The target was the quinol monooxygenase YgiN from Agrococcus.

Target sequence: MTDSTAPDGSNPDVTGTDATSTDAPGSDASSTDAPLVVTAIFRPAEGKREQVLAAMQRVIPRVHEEEGCNLYAIQEAEDGTIAMIEHWDSAATLDAHGAAAPVADFNVELEGLLASPVEVTRYTPIPMGDARKGVVLP

Starting minibinder sequence: SLPMAFMRKLYEKDRDLLYFFAAKVYPYAVKEPELSLEEQAEAVAKLFHEFAKKKGRPEIKVSLETTKEALENYNFGI

Folding the sequences together gives this model.
Amino acid sequence: MTDSTAPDGSNPDVTGTDATSTDAPGSDASSTDAPLVVTAIFRPAEGKREQVLAAMQRVIPRVHEEEGCNLYAIQEAEDGTIAMIEHWDSAATLDAHGAAAPVADFNVELEGLLASPVEVTRYTPIPMGDARKGVVLP
Amino acid sequence: SLPMAFMRKLYEKDRDLLYFFAAKVYPYAVKEPELSLEEQAEAVAKLFHEFAKKKGRPEIKVSLETTKEALENYNFGI
Repeated sequence: MTDSTAPDGSNPDVTGTDATSTDAPGSDASSTDAPLVVTAIFRPAEGKREQVLAAMQRVIPRVHEEEGCNLYAIQEAEDGTIAMIEHWDSAATLDAHGAAAPVADFNVELEGLLASPVEVTRYTPIPMGDARKGVVLP
Repeated sequence: SLPMAFMRKLYEKDRDLLYFFAAKVYPYAVKEPELSLEEQAEAVAKLFHEFAKKKGRPEIKVSLETTKEALENYNFGI
């Protein structure tokens, strides 16, 4: 019922006149401090599914070692589309990932293997309901 | 594509050059919105050529066209 249960809940401006409460967890972090979720949608070209998976098998362990990576995992849809779902501590850690060696290698290794460009979307988590079930990675 | 063929050759011949190129493509594409594509490509290509020369590879060059296509088509955030 306090700020710990509401992701964007700012309390009354009690802190406006006295901003020395150091034990109260704040939810006023800027968007650059907030965790990010990412989806990356890969559509393998006909006959290339195993080669796409092989490239992913090489890159995924390397990304798991990157600072701020809390999730980097693939799932396959019935039509063969592969979704990468990611969780990063912050925009800064996600940006470092985007500029890093594993992504560069992955881009090269994917050449010619996809039917269309990768669709990448960034999301700001919106916690709701149960603290475990209502957010990606509590 | 043209930028991926270039990057594949770097991948095979000199990974340090690949990593430098990719590390410059990303921030210019994402964080320099006030620069035109031409300006971004000129900056990236210049930095790449300087790095390649410093590493003893002055013959390895990237065209502005390839650099522009990399800026437009690199799969950022994967």

All structures and binding effects described here were computed, not measured.

## Variant 1: M7 and A23

Predicted binding under M to L at position 7 and A to P at position 23 was impaired. In helix 1, leucine only grazed target V108, where methionine had packed. Proline settled against target A99, but binder A22 and K31 lost their contacts, perhaps because proline distorted helix 2. The starting design remained the baseline.

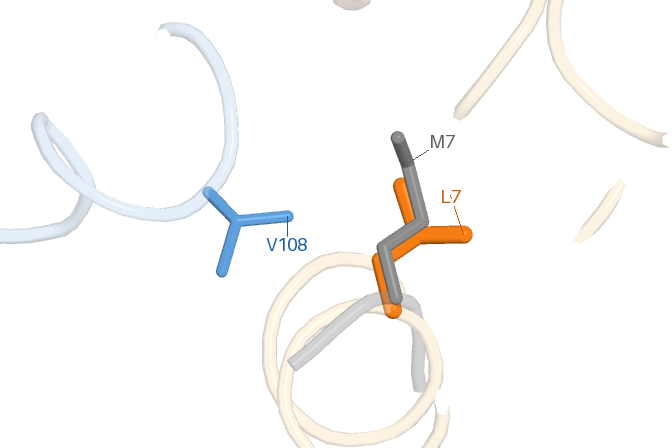
M to L at position 7 near target V108, with the old binder overlaid on the new pose (old side chain gray, new orange, target blue). The close-ups each come from a single predicted structure, whose polar contacts are dashed; the text goes by what most predictions agree on, which may be fewer bonds.

## Variant 2: R15 and Y26

R to H at position 15 and Y to W at position 26, both in helix 2, were expected to lower affinity sharply. Histidine lost arginine's salt bridge to target D105. Tryptophan, lacking tyrosine's hydroxyl, gave up hydrogen bonds to target D95 and R122 and touched only G98. Either loss could have mattered.

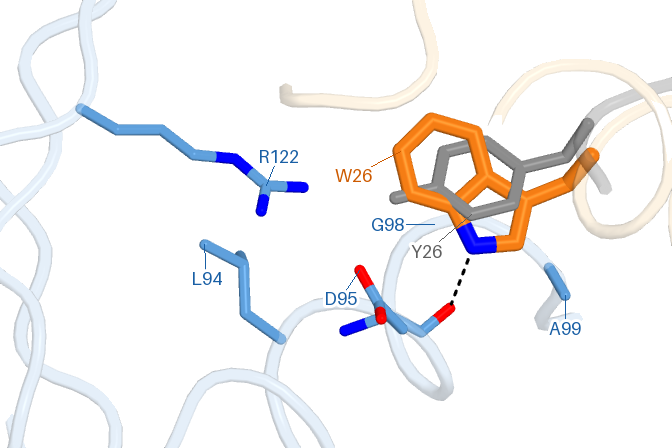
Y to W at position 26, with target D95, G98, A99 and R122.

## Variant 3: A22 and Y26

The predicted change in binding for A to L at position 22 and Y to K at position 26 was a large decrease. No reliable complex emerged. Leucine may have crowded target A104, where alanine had fitted, while flexible lysine lacked the ring that had lain along target D95, G98 and A99.

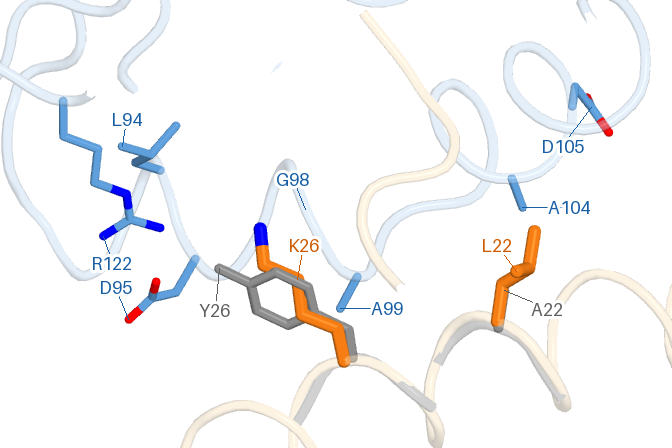
A to L at position 22 and Y to K at position 26, overlaid on the earlier pose near target D95 and A104.

## Variant 4: R8 and Y19

Modelled affinity after R to K at position 8 and Y to L at position 19 was greatly reduced. The binder's placement became uncertain. Arginine had reached from helix 1 to target E111 and the V108 backbone, while tyrosine in helix 2 had hydrogen-bonded to target D105. Lysine kept the charge, but leucine could not supply tyrosine's bond.

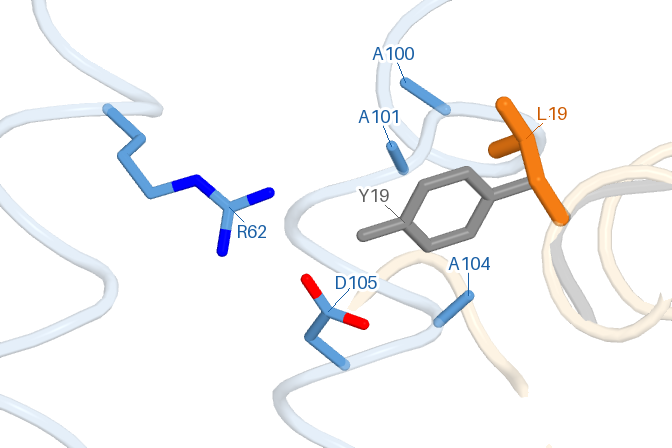
Y to L at position 19, overlaid on the earlier pose near target A101, A104 and D105.

## Variant 5: Y74 and G77

Computed binding under Y to P at position 74 and G to S at position 77 was preserved. In the binder's terminal loop, proline shed tyrosine's contacts with target V103, A104 and N107, and serine, like glycine, only brushed the target. The contacts did not explain this tolerance, and neither substitution was kept.

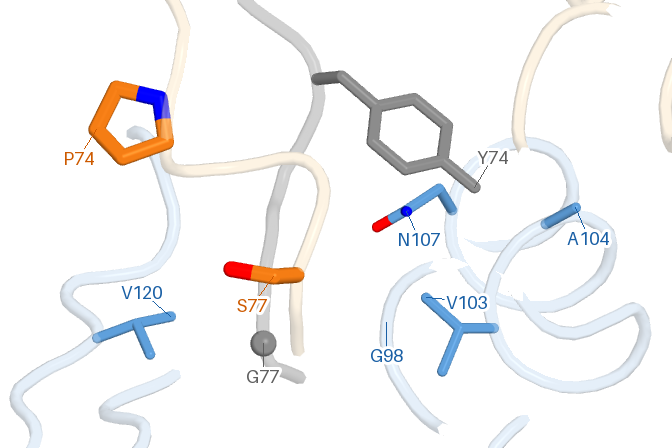
Y to P at position 74 and G to S at position 77, with target G98, V103, N107 and V120.

## Variant 6: Y19

Y to M at position 19 was expected to weaken binding severely. Tyrosine had packed against target A101, A104 and D105 and hydrogen-bonded to the aspartate. Methionine gave no dependable pose, suggesting that a flexible hydrophobic chain could not replace the ring and its hydroxyl.

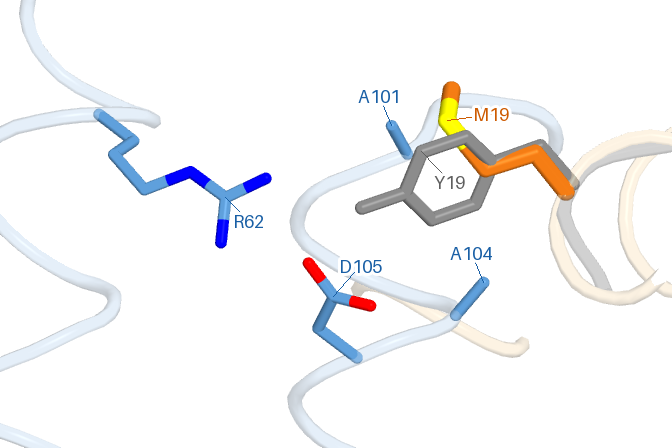
Y to M at position 19, overlaid on the earlier pose near target A101, A104 and D105.

## Variant 7: M7 and Y11

For M to V at position 7 and Y to L at position 11, the prediction was a steep drop in binding. The complex could not be placed confidently. Both original helix 1 residues had covered target V108, and tyrosine had hydrogen-bonded to target E109. The smaller, nonpolar replacements may have lacked the necessary reach or polarity.

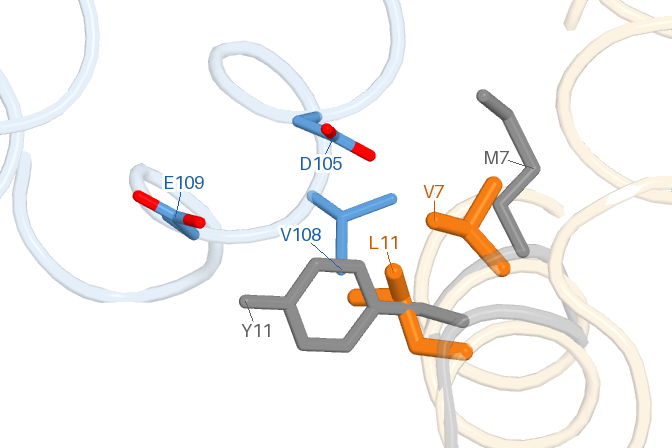
M to V at position 7 and Y to L at position 11, overlaid on the earlier pose near target D105, V108 and E109.

## Variant 8: M7 and R15

Predicted affinity after M to V at position 7 and R to Y at position 15 was much lower. With no trustworthy pose, the cause was uncertain. Tyrosine removed the positive charge paired with target D105, and valine may have fallen short of target V108.

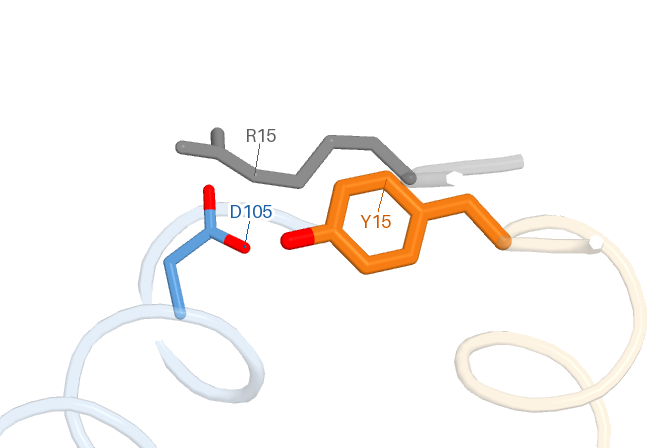
R to Y at position 15, with target D105.

## Variant 9: I78

Modelled binding under I to M at position 78 held steady. At the binder's tip, methionine retained isoleucine's packing against target F42, F106 and V118, reached N107 and L110, and added a backbone hydrogen bond to target H97. This hydrophobic patch apparently accepted either shape. The baseline kept isoleucine.

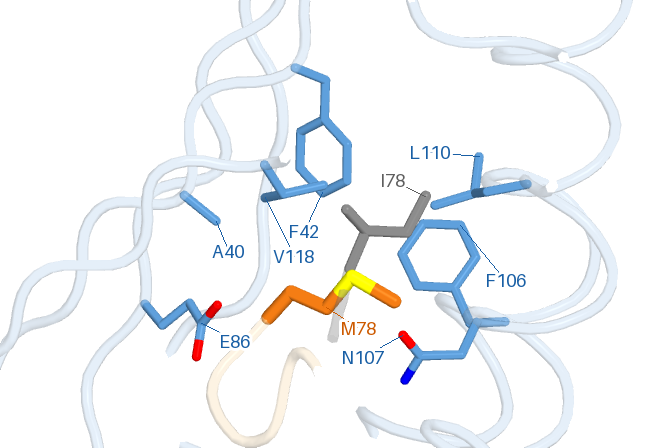
I to M at position 78, with target F42, F106, L110 and V118.

## Variant 10: K13 and F48

K to E at position 13 and F to Y at position 48 were expected to raise affinity. These sites, in helices 1 and 3, made no stable target contact before or after, so any benefit was presumably indirect, through the binder's charge or fold. This variant became the baseline.

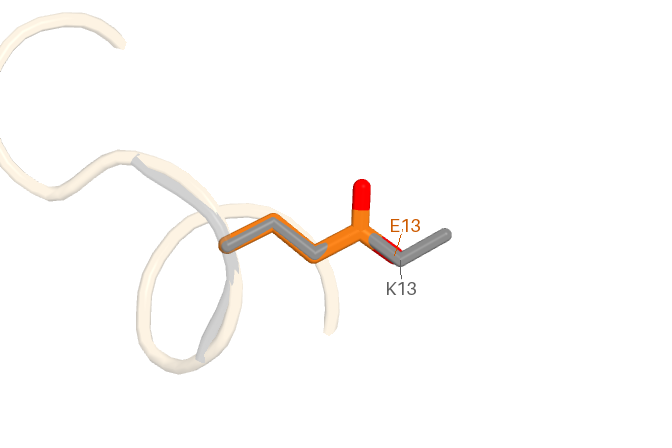
K to E at position 13, with the old binder overlaid on the new pose and no target residue nearby.

## Variant 11: Y11 and A23

The computed effect of Y to I at position 11 and A to E at position 23 was a large loss of binding. No convincing pose was found. Isoleucine could not reproduce tyrosine's hydrogen bond to target E109, and glutamate replaced a small residue beside target A99 with a charge perhaps unwelcome on this acidic face.

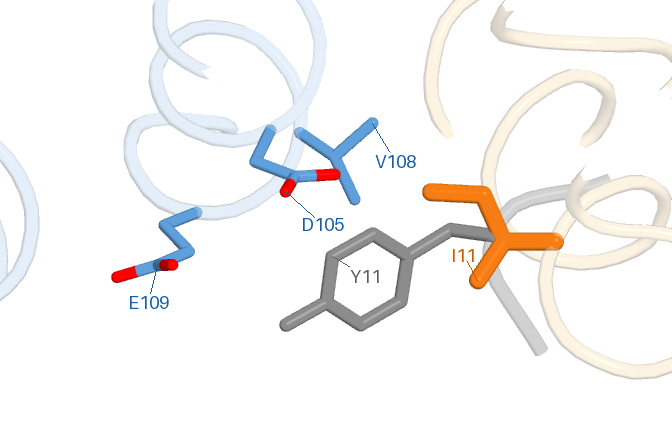
Y to I at position 11, with target D105, V108 and E109.

## Variant 12: P3

Predicted affinity after P to Y at position 3 was improved. Neither residue engaged the target steadily, and binder A22 and N75 actually lost contacts, so the interface offered no explanation. Replacing proline may have altered the start of helix 1. The substitution joined the baseline.

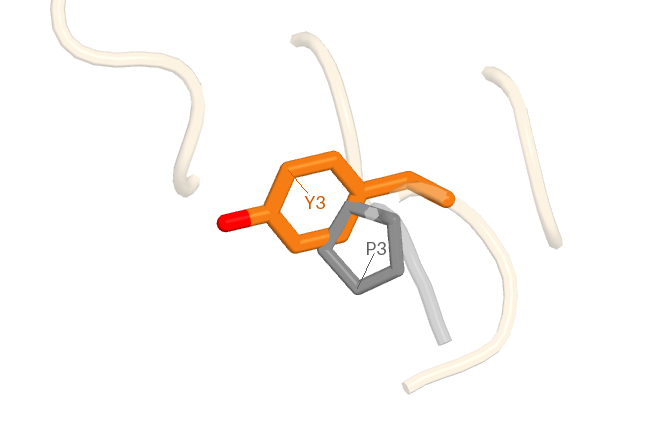
P to Y at position 3, with no target residue close enough to show.

## Variant 13: L18

Computed binding under L to V at position 18 was badly impaired. Leucine had reached from helix 2 to target A104 and V108, whereas valine left the pose unresolved. Shorter and less suited to helices, valine may have failed to fill that hydrophobic gap.

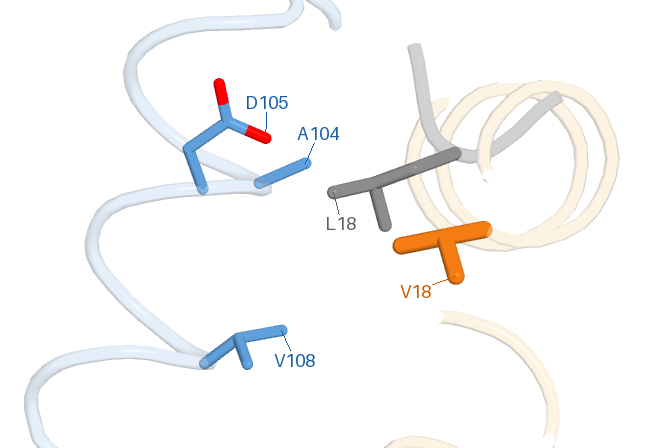
L to V at position 18, with target A104, D105 and V108.

## Variant 14: M7 and Y11

M to L at position 7 and Y to R at position 11 were expected to leave affinity intact. Arginine traded tyrosine's hydrogen bond for salt bridges to target D105 and E109. These may have offset weaker contact with target V108, which leucine barely reached and binder R8 released. The baseline stayed unchanged.

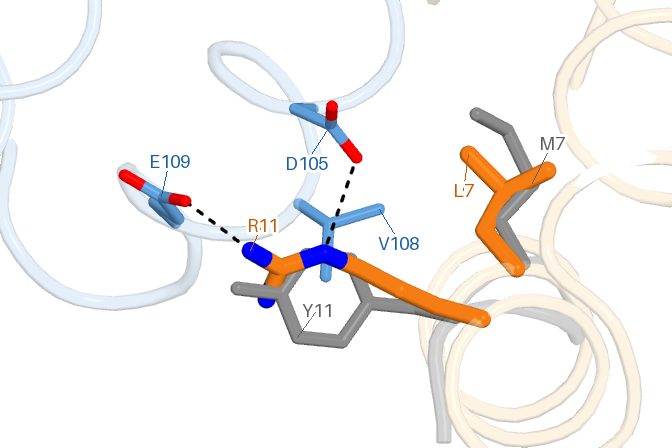
M to L at position 7 and Y to R at position 11, with target D105, V108 and E109.

## Variant 15: P27 and K61

For P to H at position 27 and K to E at position 61, the prediction was an increase in binding. Neither site, in helix 2 and a loop respectively, held a lasting target contact. However, binder A22 regained target A104, and binder N75 recovered contacts with target N107 and V118, although binder Y74 lost a hydrogen bond. Removing proline may have relaxed the helix. Both substitutions entered the baseline.

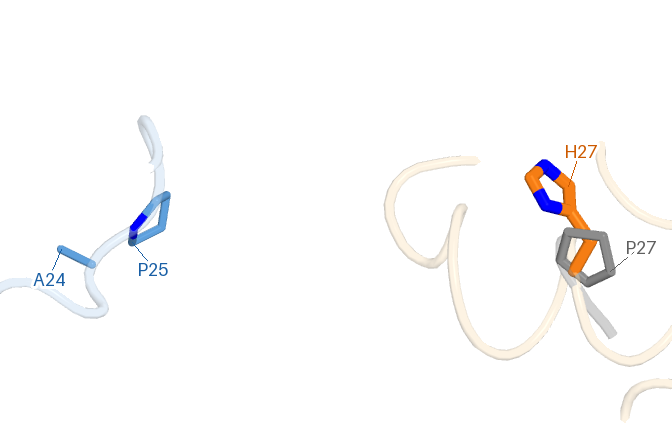
P to H at position 27, with target A24 and P25.

## Variant 16: K31 and Y74

Modelled affinity after K to Q at position 31 and Y to F at position 74 was essentially unchanged. In helix 2, glutamine replaced the salt bridge to target D95 with a hydrogen bond. Phenylalanine still rested on target V103 and N107, suggesting the hydroxyl was dispensable. Neither was carried forward.

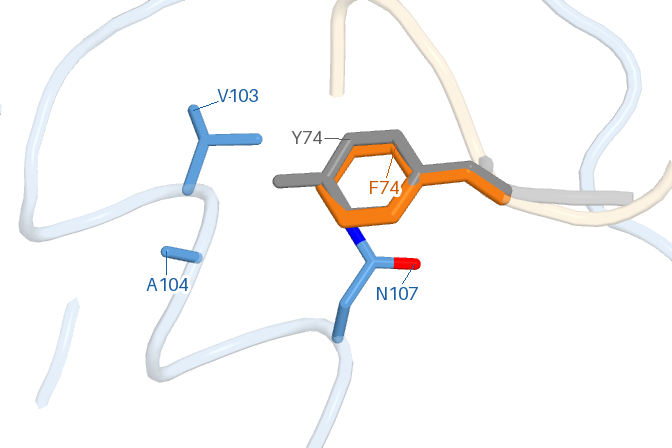
Y to F at position 74, with target V103, A104 and N107.

## Variant 17: M7 and A23

Predicted binding under M to W at position 7 and A to L at position 23 was strongly impaired. Tryptophan kept contact with target V108 and hydrogen-bonded to the A104 backbone, while leucine only skimmed target A99. Despite other new contacts, binder L18, A22 and Y26 lost target V108, A104 and R122, respectively. The added bulk may have shifted helix 2.

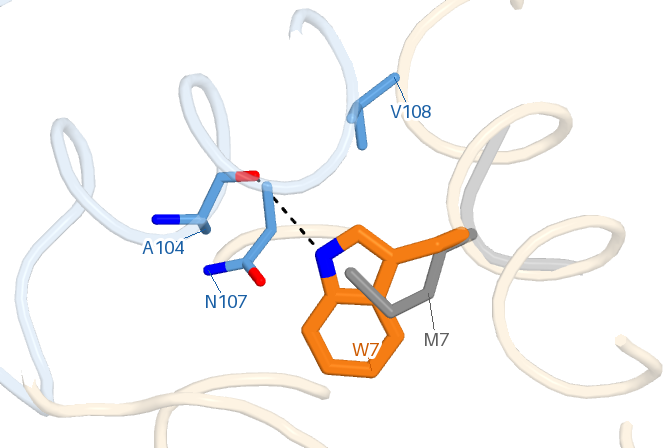
M to W at position 7, with target A104, N107 and V108.

## Variant 18: Y19 and Y74

Y to N at position 19 and Y to I at position 74 were expected to cut affinity substantially. Asparagine held target A101 but seemed too short for A104 and D105. Isoleucine lost target V103 and scarcely met N107, so two areas of aromatic packing shrank together.

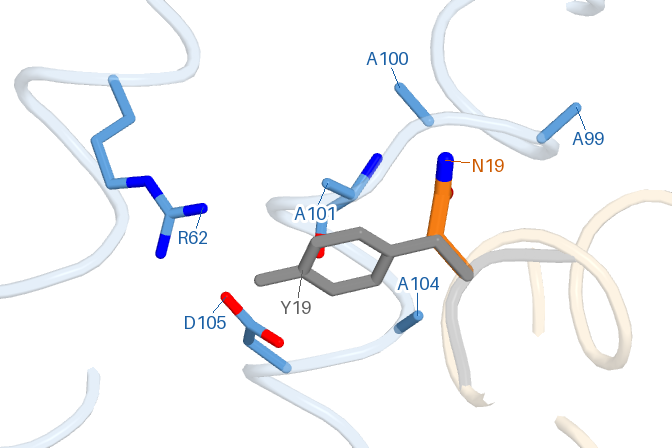
Y to N at position 19, with target A101, A104 and D105.

## Variant 19: R8 and Y26

The computed change in binding for R to E at position 8 and Y to N at position 26 was a decrease. Glutamate turned a salt bridge with target E111 into a probably repulsive pairing. Asparagine touched only target A99, forfeiting the hydrogen bonds to D95 and R122. Neither substitution was retained.

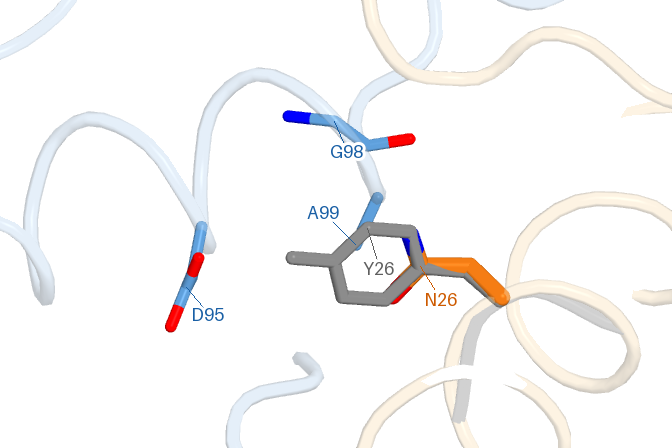
Y to N at position 26 near target D95, G98 and A99, with the old binder overlaid on the new pose.

## What the predictions favored

The best design was variant 15, with far better predicted binding than the start. It carried P to Y at position 3, K to E at position 13, P to H at position 27, F to Y at position 48 and K to E at position 61.

Final sequence: SLYMAFMRKLYEEDRDLLYFFAAKVYHYAVKEPELSLEEQAEAVAKLYHEFAKKKGRPEIEVSLETTKEALENYNFGI

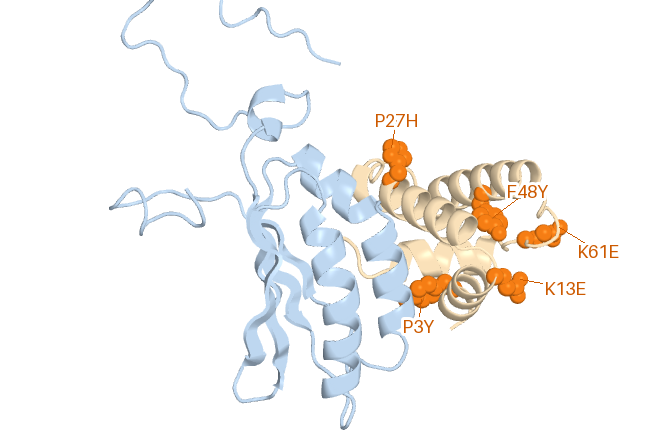
The final complex, with the target pale blue, the binder pale orange and substituted side chains as orange spheres.

None of the retained substitutions contacted the target steadily, so the predictions favored preserving the interface while adjusting its surroundings. The clearest preferences, each tested alone, were binder L18 against target A104 and V108, and binder Y19 with its ring and hydrogen bond at target D105.

Paired substitutions suggested meeting the target's acidic residues with positive charges or hydrogen-bond donors: binder R8, Y or R at 11, R15, Y26, and K or Q at 31. They also pointed to M or L at 7 and small residues at 22 and 23. The terminal loop was more forgiving, accepting hydrophobic I or M at 78.

The predictions disfavored shortening binder L18 or replacing Y19 and, less certainly, aliphatic residues at 11, losing the positive charge at 8 or 15, replacing Y26, and crowding positions 7, 22 or 23.